A nanobody against an Lrp/AsnC family regulator from Actinomadura syzygii

An arginine on an exposed strand edge was the most distinctive residue of this site, a positive charge flanked by threonines and lying near a helix that carried glutamates and a valine. The target was an Lrp/AsnC family transcriptional regulator from Actinomadura syzygii, and the binder was a nanobody. All structures and effects on binding described here were estimates from computed models, and none was measured.

Target sequence: MVRAYVLIQVGTGEVLAHRAAIARVDGVVAVSAVVGPYDAIGLVEADTLDGLERITVEGIQAVAGVTRTITCPVRGSGTAIETSHRMTRRTPTEPPATAQTA

Starting nanobody: QVQLVESGGGLVQAGGSLRLSCGASGTTLSSYAVGWYRQASGKQRELVASIGFDGSLKYADSVKGRFTISRDNAKNTVYLQMNSLKPEDTAVYYCKAIYRAGYDYYAYWGQGTQVTVSS

Modelled complex:
């Protein structure tokens, strides 16, 4: 069992309407609307790292209005996370500019 | 800026066929996960067909054997061939593309194209 916090952006700014849809995604344990650079934070559980990606791509990203997610796996949550080089911002190219229309 | 534009929707009689196209500008879709979703009036948006990051194909049970997703990287276009259409396939069809950079995922949606299947 692996767990992750998923940082979620929505394009419309109506995060409360999207929160309910995100909460219904299979594998999403909890989701909170937040103030800050992201609109919501979800707690997600899956059997594998590939399972986390499926929940994100096929579940959370399928909710209309969700434009970006960042997955933050919890250290020590059931998968031996390799001491792999940085899985975050310092990886290669900046992502393409996001069109933020719904 | 990334834009996805759907085309090919319309009115068709049951048993007929349509091919939907989703063209992308501002990016090259070859490394994206791509897919088609649909939303019937008053219902939740649902996956119809997708091509994963590894090229794997996925179809909703309700469309297996009738719909085919494909991608033409030279034309930067994703297709949905819809055969043996039924009235219950009536919906707005949306193209989605997801860019992956590590654990950072960006979703882009098209505007949608209406498909109406009459009996």

Residues were numbered sequentially along each chain, without an antibody scheme. In the starting model, CDR3 ran along the target's strand, with the backbones of binder Tyr103, Tyr105 and Ala107 hydrogen bonded to target Thr71, Thr69 and Thr67. Binder Asp104 formed a salt bridge with the arginine, Arg68. On the helix, binder Arg100 and Lys58 paired with target Glu53 and Glu58, while binder Ile98 lay against target Val57 and Gln61. Framework residues Tyr37 and Trp109 covered target Ala62.

In the first trial, Y99H and Y103H in CDR3 were evaluated, and the result was predicted to be a far looser binder than the starting design. The nanobody moved to a different pose. Tyr99 had rested on target Pro96, whereas His99 found no lasting partner. Tyr103 had paired with target Thr71 and lain against Pro73 and Met87, but His103 made a backbone hydrogen bond to target Arg19 instead. The smaller, more polar ring may have anchored the loop less well, though the replacements were not separated.

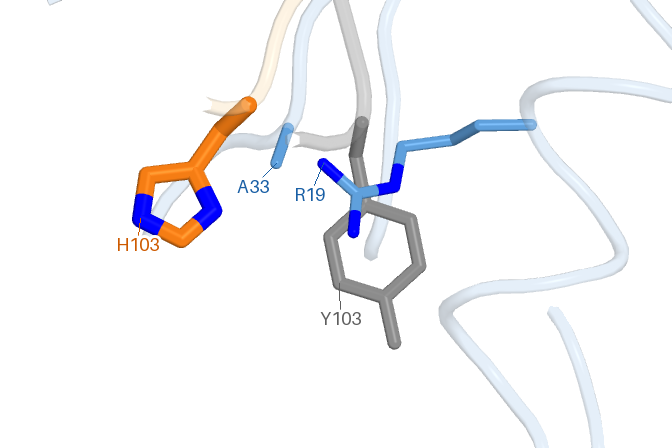
Y103H near target Arg19 and Ala33, with the old binder laid onto the new pose, the old side chain gray, the new one orange and target residues blue. These views use one predicted model apiece and draw its polar contacts as dashes; some don't hold up in repeat predictions, and the text doesn't count them.

Y103W with Y105K, compared with the best design so far, produced looser predicted binding. Trp103 kept the contacts with target Thr71 and Pro73 but lost Met87. Tyr105 had lain across target Glu53, Thr56 and Val57 and hydrogen bonded to Glu53. Lys105 kept the backbone bonds to target Gln61 and Thr69 but gave up Thr56 and the bond to Glu53. A flexible chain presumably filled this space less well than a ring, and a new bond from binder Lys96 to the backbone of target Gln61 did not rescue the pair.

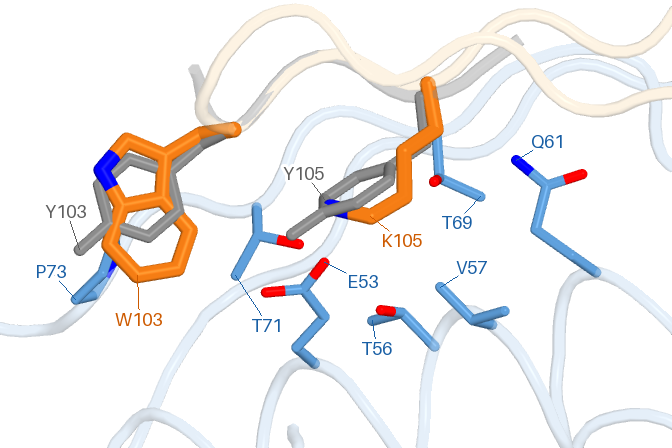
Y105K and Y103W with target Glu53, Thr56, Val57, Gln61, Thr69, Thr71 and Pro73.

Relative to the best design so far, Y99F with D104V was predicted to bind far worse. Phe99 lost the contact with target Pro96, and the pose changed. Asp104 had paired with target Arg68 and leaned on Ile70, whereas Val104 only grazed Ile70, Thr71 and Pro73. Valine could offer the arginine no countercharge.

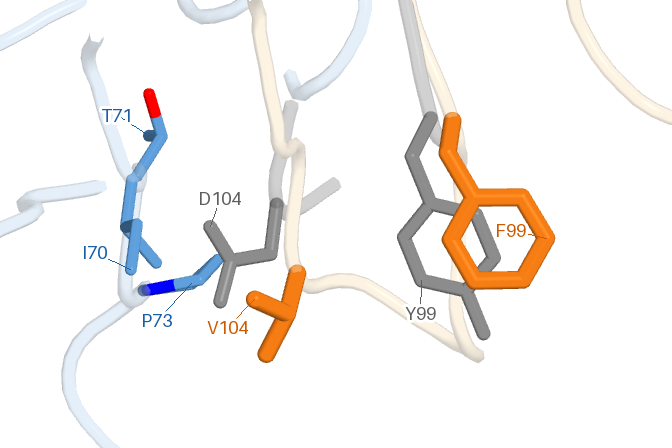
D104V and Y99F near target Ile70, Thr71 and Pro73, with the old binder laid onto the new pose.

Predicted binding with Y99F alone held about level, and the replacement was not kept. The contact with target Pro96 disappeared again, so it seemed dispensable. This pointed to D104V as the likelier cause of the previous loss.

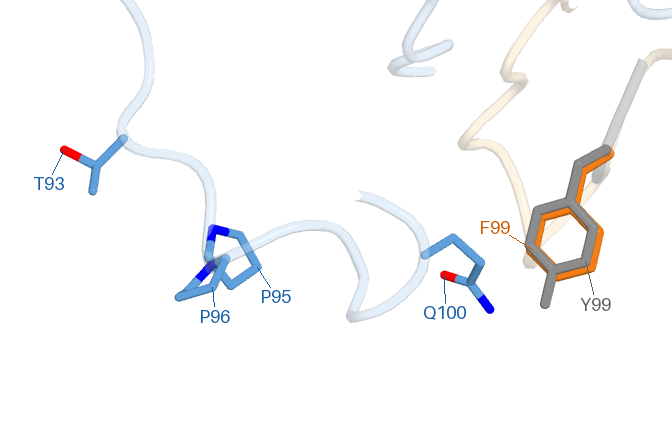
Y99F with target Thr93, Pro95, Pro96 and Gln100.

Next came F53N in CDR2, and the resulting nanobody was modelled as a far looser binder than the best design so far. Binder Phe53 had rested against target Glu53. With a small polar amide in place of the ring, no reliable placement emerged, leaving no new contacts to interpret.

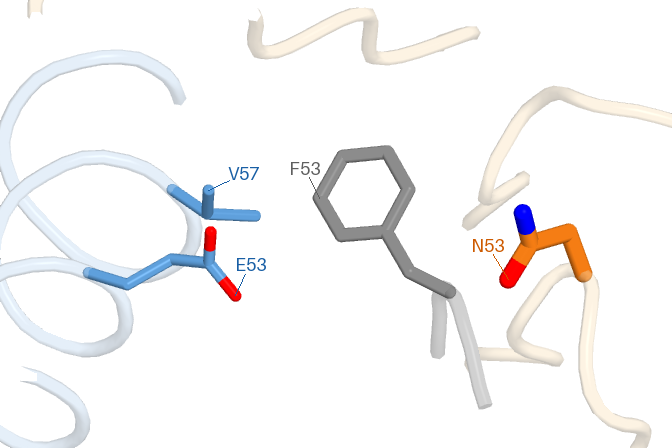
F53N laid onto the earlier design's pose, beside target Glu53 and Val57.

F53V with I98F, set against the best design so far, gave far looser predicted binding. The complex could not be modelled with confidence. Valine shortened the binder's reach toward target Glu53, while phenylalanine added bulk where Ile98 had fitted against target Val57 and Gln61. Either could have been responsible.

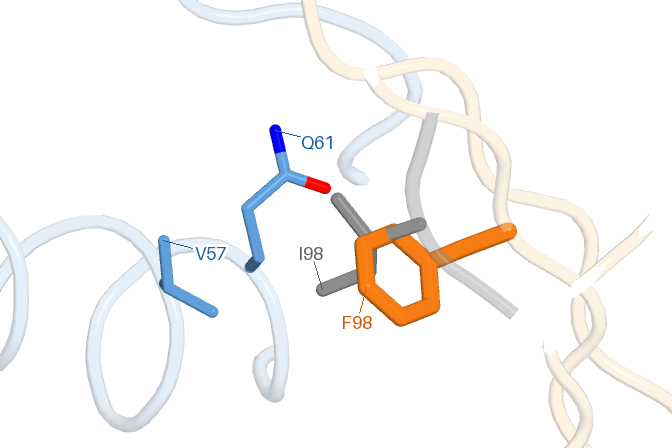
I98F with target Val57 and Gln61.

Relative to the best design so far, F53M was expected to bind far worse. Again the pose was uncertain. A flexible hydrophobic chain apparently could not replace the ring beside target Glu53 in this background, although the single contact of Phe53 did not explain so large a loss.

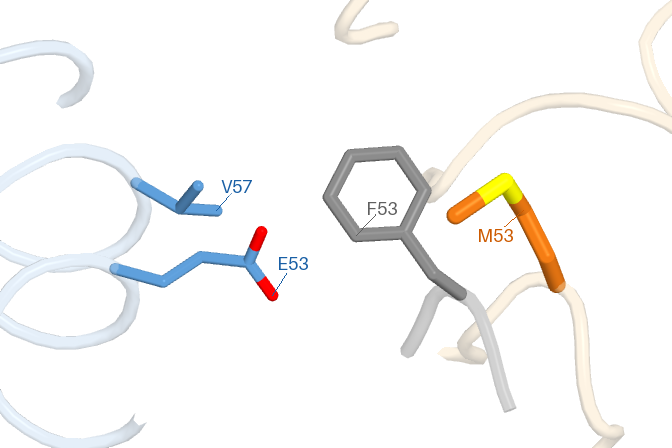
F53M laid onto the earlier design's pose, beside target Glu53 and Val57.

Predicted binding with D104S and Y105G worsened greatly, and the model settled on no dependable arrangement. The pair removed both the charge facing target Arg68 and the ring lying against the helix. Glycine may also have made this stretch of CDR3 too flexible to pair with the strand.

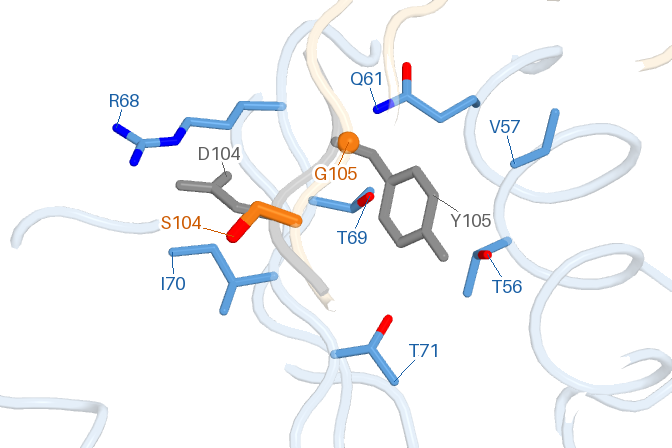
Y105G and D104S with target Thr56, Val57, Gln61, Arg68, Thr69, Ile70 and Thr71.

D104L and A107E were evaluated together, and the outcome was a far looser predicted binder than the best design so far. No trustworthy pose was found. Leucine could not form the salt bridge to target Arg68, and glutamate put a long, charged chain where the methyl group of Ala107 had sat against target Thr67. Their shares of the loss were unknown.

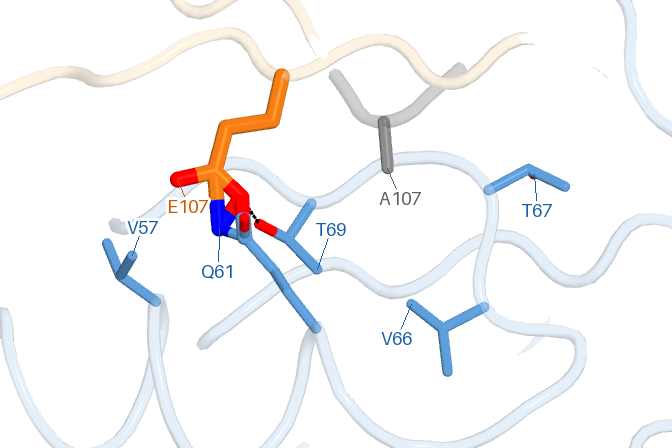
A107E with target Val57, Gln61, Val66, Thr67 and Thr69.

A33Y in CDR1 with Y106R in CDR3, compared with the best design so far, produced tighter predicted binding. Binder Ala33 had made no lasting contact, whereas Tyr33 reached target Val57. Tyr106 had hydrogen bonded to target Arg68 and touched Pro95. Arg106 lost that bond and Pro95, and lay against Arg68 despite their like charges. Binder Lys96 also gained contact with target Gln61, including a bond to its backbone. Covering the hydrophobic Val57 was a plausible source of the gain, but neither replacement was tested alone. Both were carried forward.

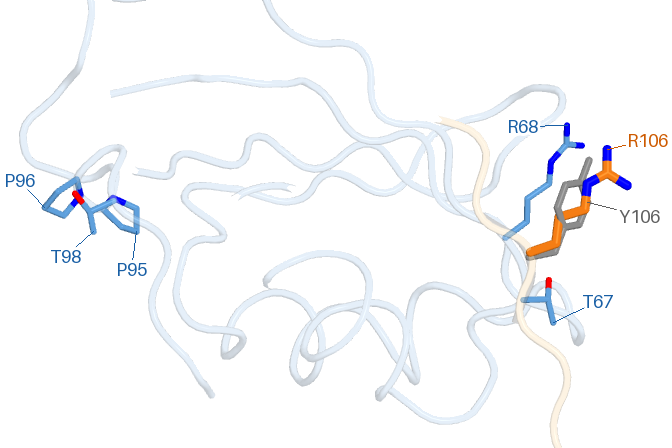
Y106R with target Thr67, Arg68, Pro95, Pro96 and Thr98.

Relative to this new best design so far, D104H with Y105S was predicted to bind far worse. His104 still touched target Ile70 but made no salt bridge. Ser105 kept the backbone bonds and added hydrogen bonds to target Gln61 and Thr69, yet no longer reached Glu53, Thr56 or Val57. The extra polar bonds apparently could not make up for the lost ring and charge.

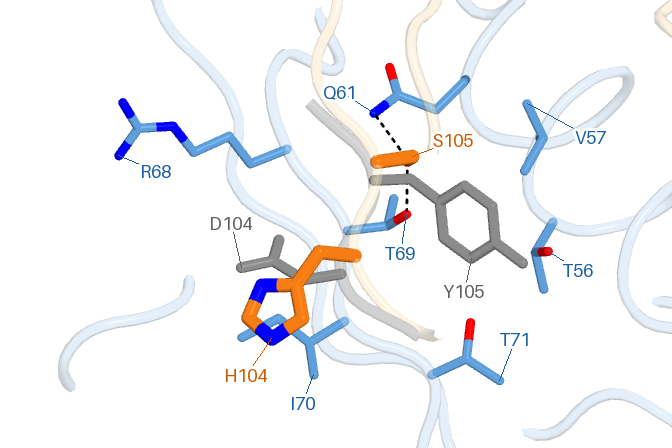
Y105S and D104H with target Thr56, Val57, Gln61, Arg68, Thr69, Ile70 and Thr71.

Predicted binding with Y105V alone worsened sharply. Val105 preserved the backbone bonds and touched target Gln61, but lost the tyrosine's contacts with Glu53, Thr56 and Val57. This isolated the side chain's contribution and suggested that strand pairing was not enough without the long ring and its hydroxyl reaching the helix.

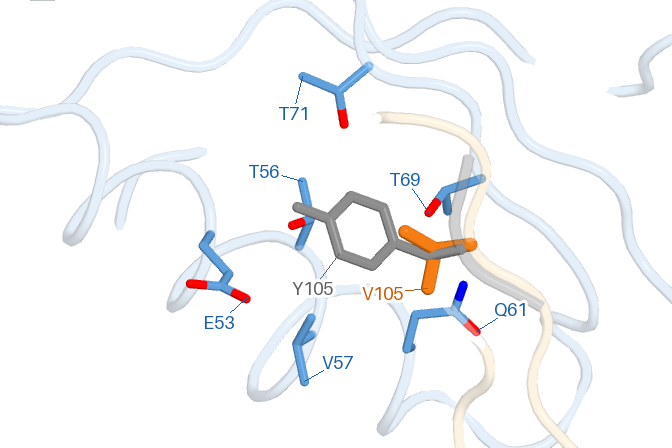
Y105V with target Glu53, Thr56, Val57, Gln61, Thr69 and Thr71.

The next trial evaluated Y103D with the reversion R106Y, and this nanobody was computed to be a far looser binder than the best design so far. The pose changed. Asp103 left target Thr71 and Pro73 for a salt bridge with target Arg19, while Tyr106 lay on target Ala30 instead of Arg68. Since Tyr106 had suited the original pose, the aspartate was the likelier cause. As with histidine, a polar residue at binder position 103 accompanied a move toward Arg19.

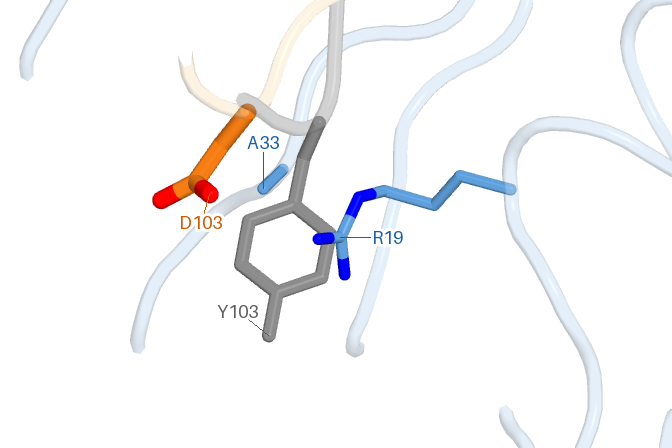
Y103D near target Arg19 and Ala33, with the old binder laid onto the new pose.

F53Y, compared with the best design so far, produced about equivalent predicted binding and was not kept. Binder Phe53 by then touched both Glu53 and Val57 of the target, and tyrosine did the same. Its hydroxyl found no partner, and binder Lys96 lost its bond to the backbone of target Val57.

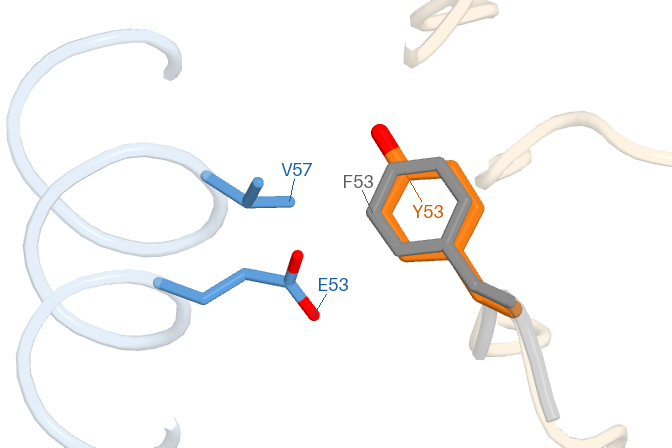
F53Y with target Glu53 and Val57.

Relative to the best design so far, Y103V with D104E was expected to bind worse. Val103 stayed paired with target Thr71 but no longer reached Pro73. Glu104 retained both the salt bridge to target Arg68 and the contact with Ile70. The missing ring was the more visible loss, although the longer acid might also have cost something.

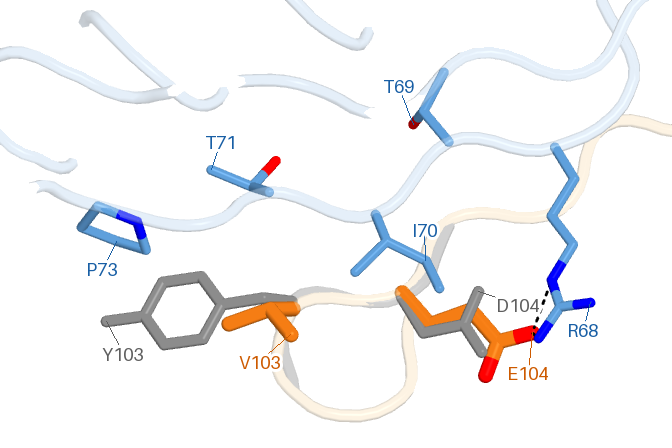
Y103V and D104E with target Arg68, Thr69, Ile70, Thr71 and Pro73.

Predicted binding with A107G improved greatly, and the replacement was carried forward. Gly107 gave up the side-chain contact with target Thr67 but kept the backbone bond. Binder Lys96 traded its bond to the backbone of target Val57 for bonds to the Gln61 side chain and the Val66 backbone, and framework Arg45 reached target Ala64. Removing the methyl group seemingly let the nanobody settle closer to the target's loop.

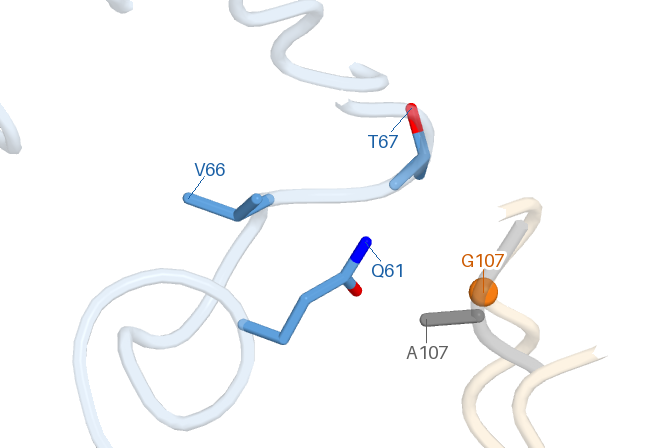
A107G with target Gln61, Val66 and Thr67.

Y33L in CDR1 and L57T in CDR2 were then evaluated, giving a binder predicted to be about as tight as the best design so far. Leu33 still covered target Val57, suggesting that a sizeable hydrophobic side chain sufficed. Binder position 57 stayed clear of the target with either residue. Binder Phe53 lost touch with target Glu53, as did binder Ile98 with target Val57. The pair was not kept.

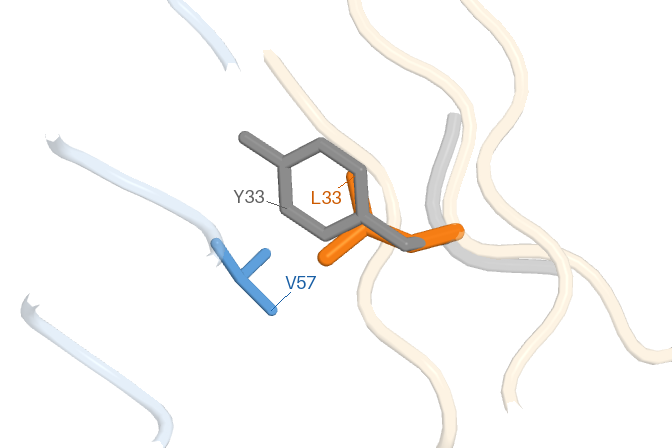
Y33L with target Val57.

F53L, compared with the best design so far, gave much the same predicted binding and was not kept. Leu53 only brushed target Glu53 and Val57. Binder Trp109 gained contact with target Ala64, while binder Arg106 came away from target Arg68. The contrast with methionine earlier suggested that the strengthened interface depended less on this ring, though the side chains differed as well as the backgrounds.

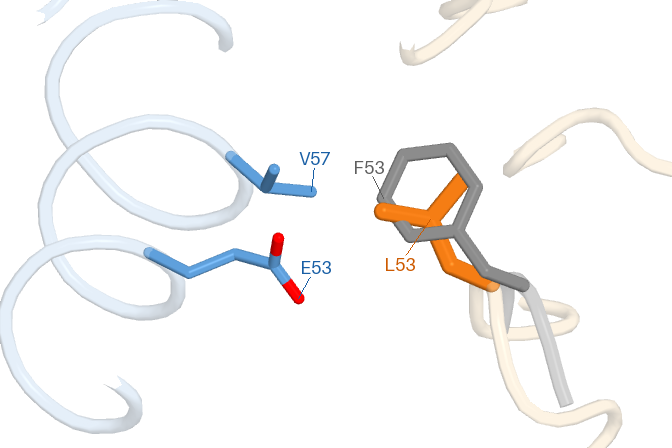
F53L with target Glu53 and Val57.

Relative to the best design so far, D104E with G107T was predicted to bind far worse. Glu104 again preserved the contacts with target Arg68 and Ile70. Thr107 kept the backbone pairing and added a hydrogen bond to target Gln61, but binder Lys96 lost its side-chain contacts with Gln61 and binder Arg45 left target Ala64. Bulk at position 107 probably undid the close fit that glycine allowed, although Glu104 was never tested alone.

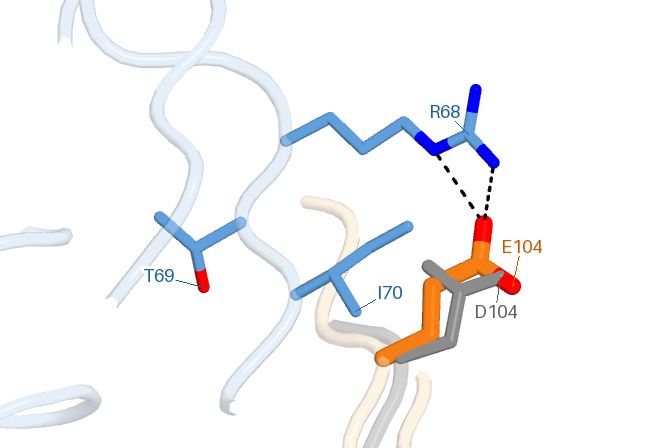
D104E with target Arg68, Thr69 and Ile70.

The best design overall carried A33Y, Y106R and A107G. It had a confidently modelled interface and was predicted to bind far better than the starting nanobody.

Final nanobody: QVQLVESGGGLVQAGGSLRLSCGASGTTLSSYYVGWYRQASGKQRELVASIGFDGSLKYADSVKGRFTISRDNAKNTVYLQMNSLKPEDTAVYYCKAIYRAGYDYRGYWGQGTQVTVSS

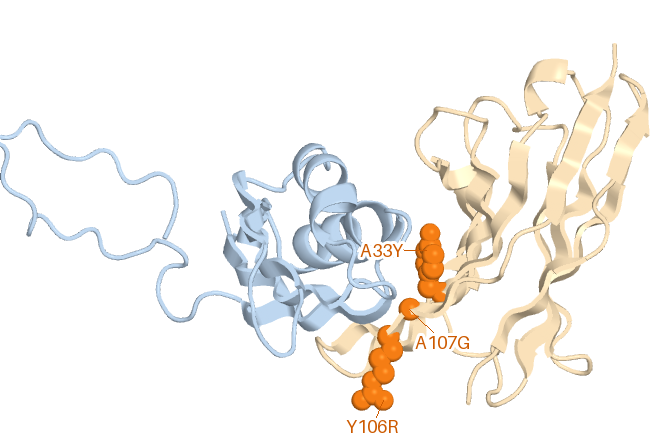
The whole final complex, with the target pale blue, the binder pale orange and the side chains that differ from the start as orange spheres.

The predictions favored a CDR3 that paired its backbone with target Thr67, Thr69 and Thr71 and presented suitable side chains along that strand. These were tyrosine at binder position 103 to reach target Pro73, aspartate at 104 to meet Arg68, tyrosine at 105 to span Glu53, Thr56 and Val57, and glycine at 107 to allow a close approach by binder Lys96 and the framework. A large hydrophobic residue at binder position 33 suited target Val57, while Arg106 was accommodated without any demonstrated benefit of its own. The salt bridges from binder Arg100 and Lys58 to the helix remained in the final model but were never tested.

The predictions argued against polar residues at binder position 103, loss of the acid at 104, smaller or flexible side chains at 105, and bulk at 107. The ring at binder position 53 appeared necessary in the starting design but gave way to leucine in the improved one, while positions 57 and 99 seemed to contribute little.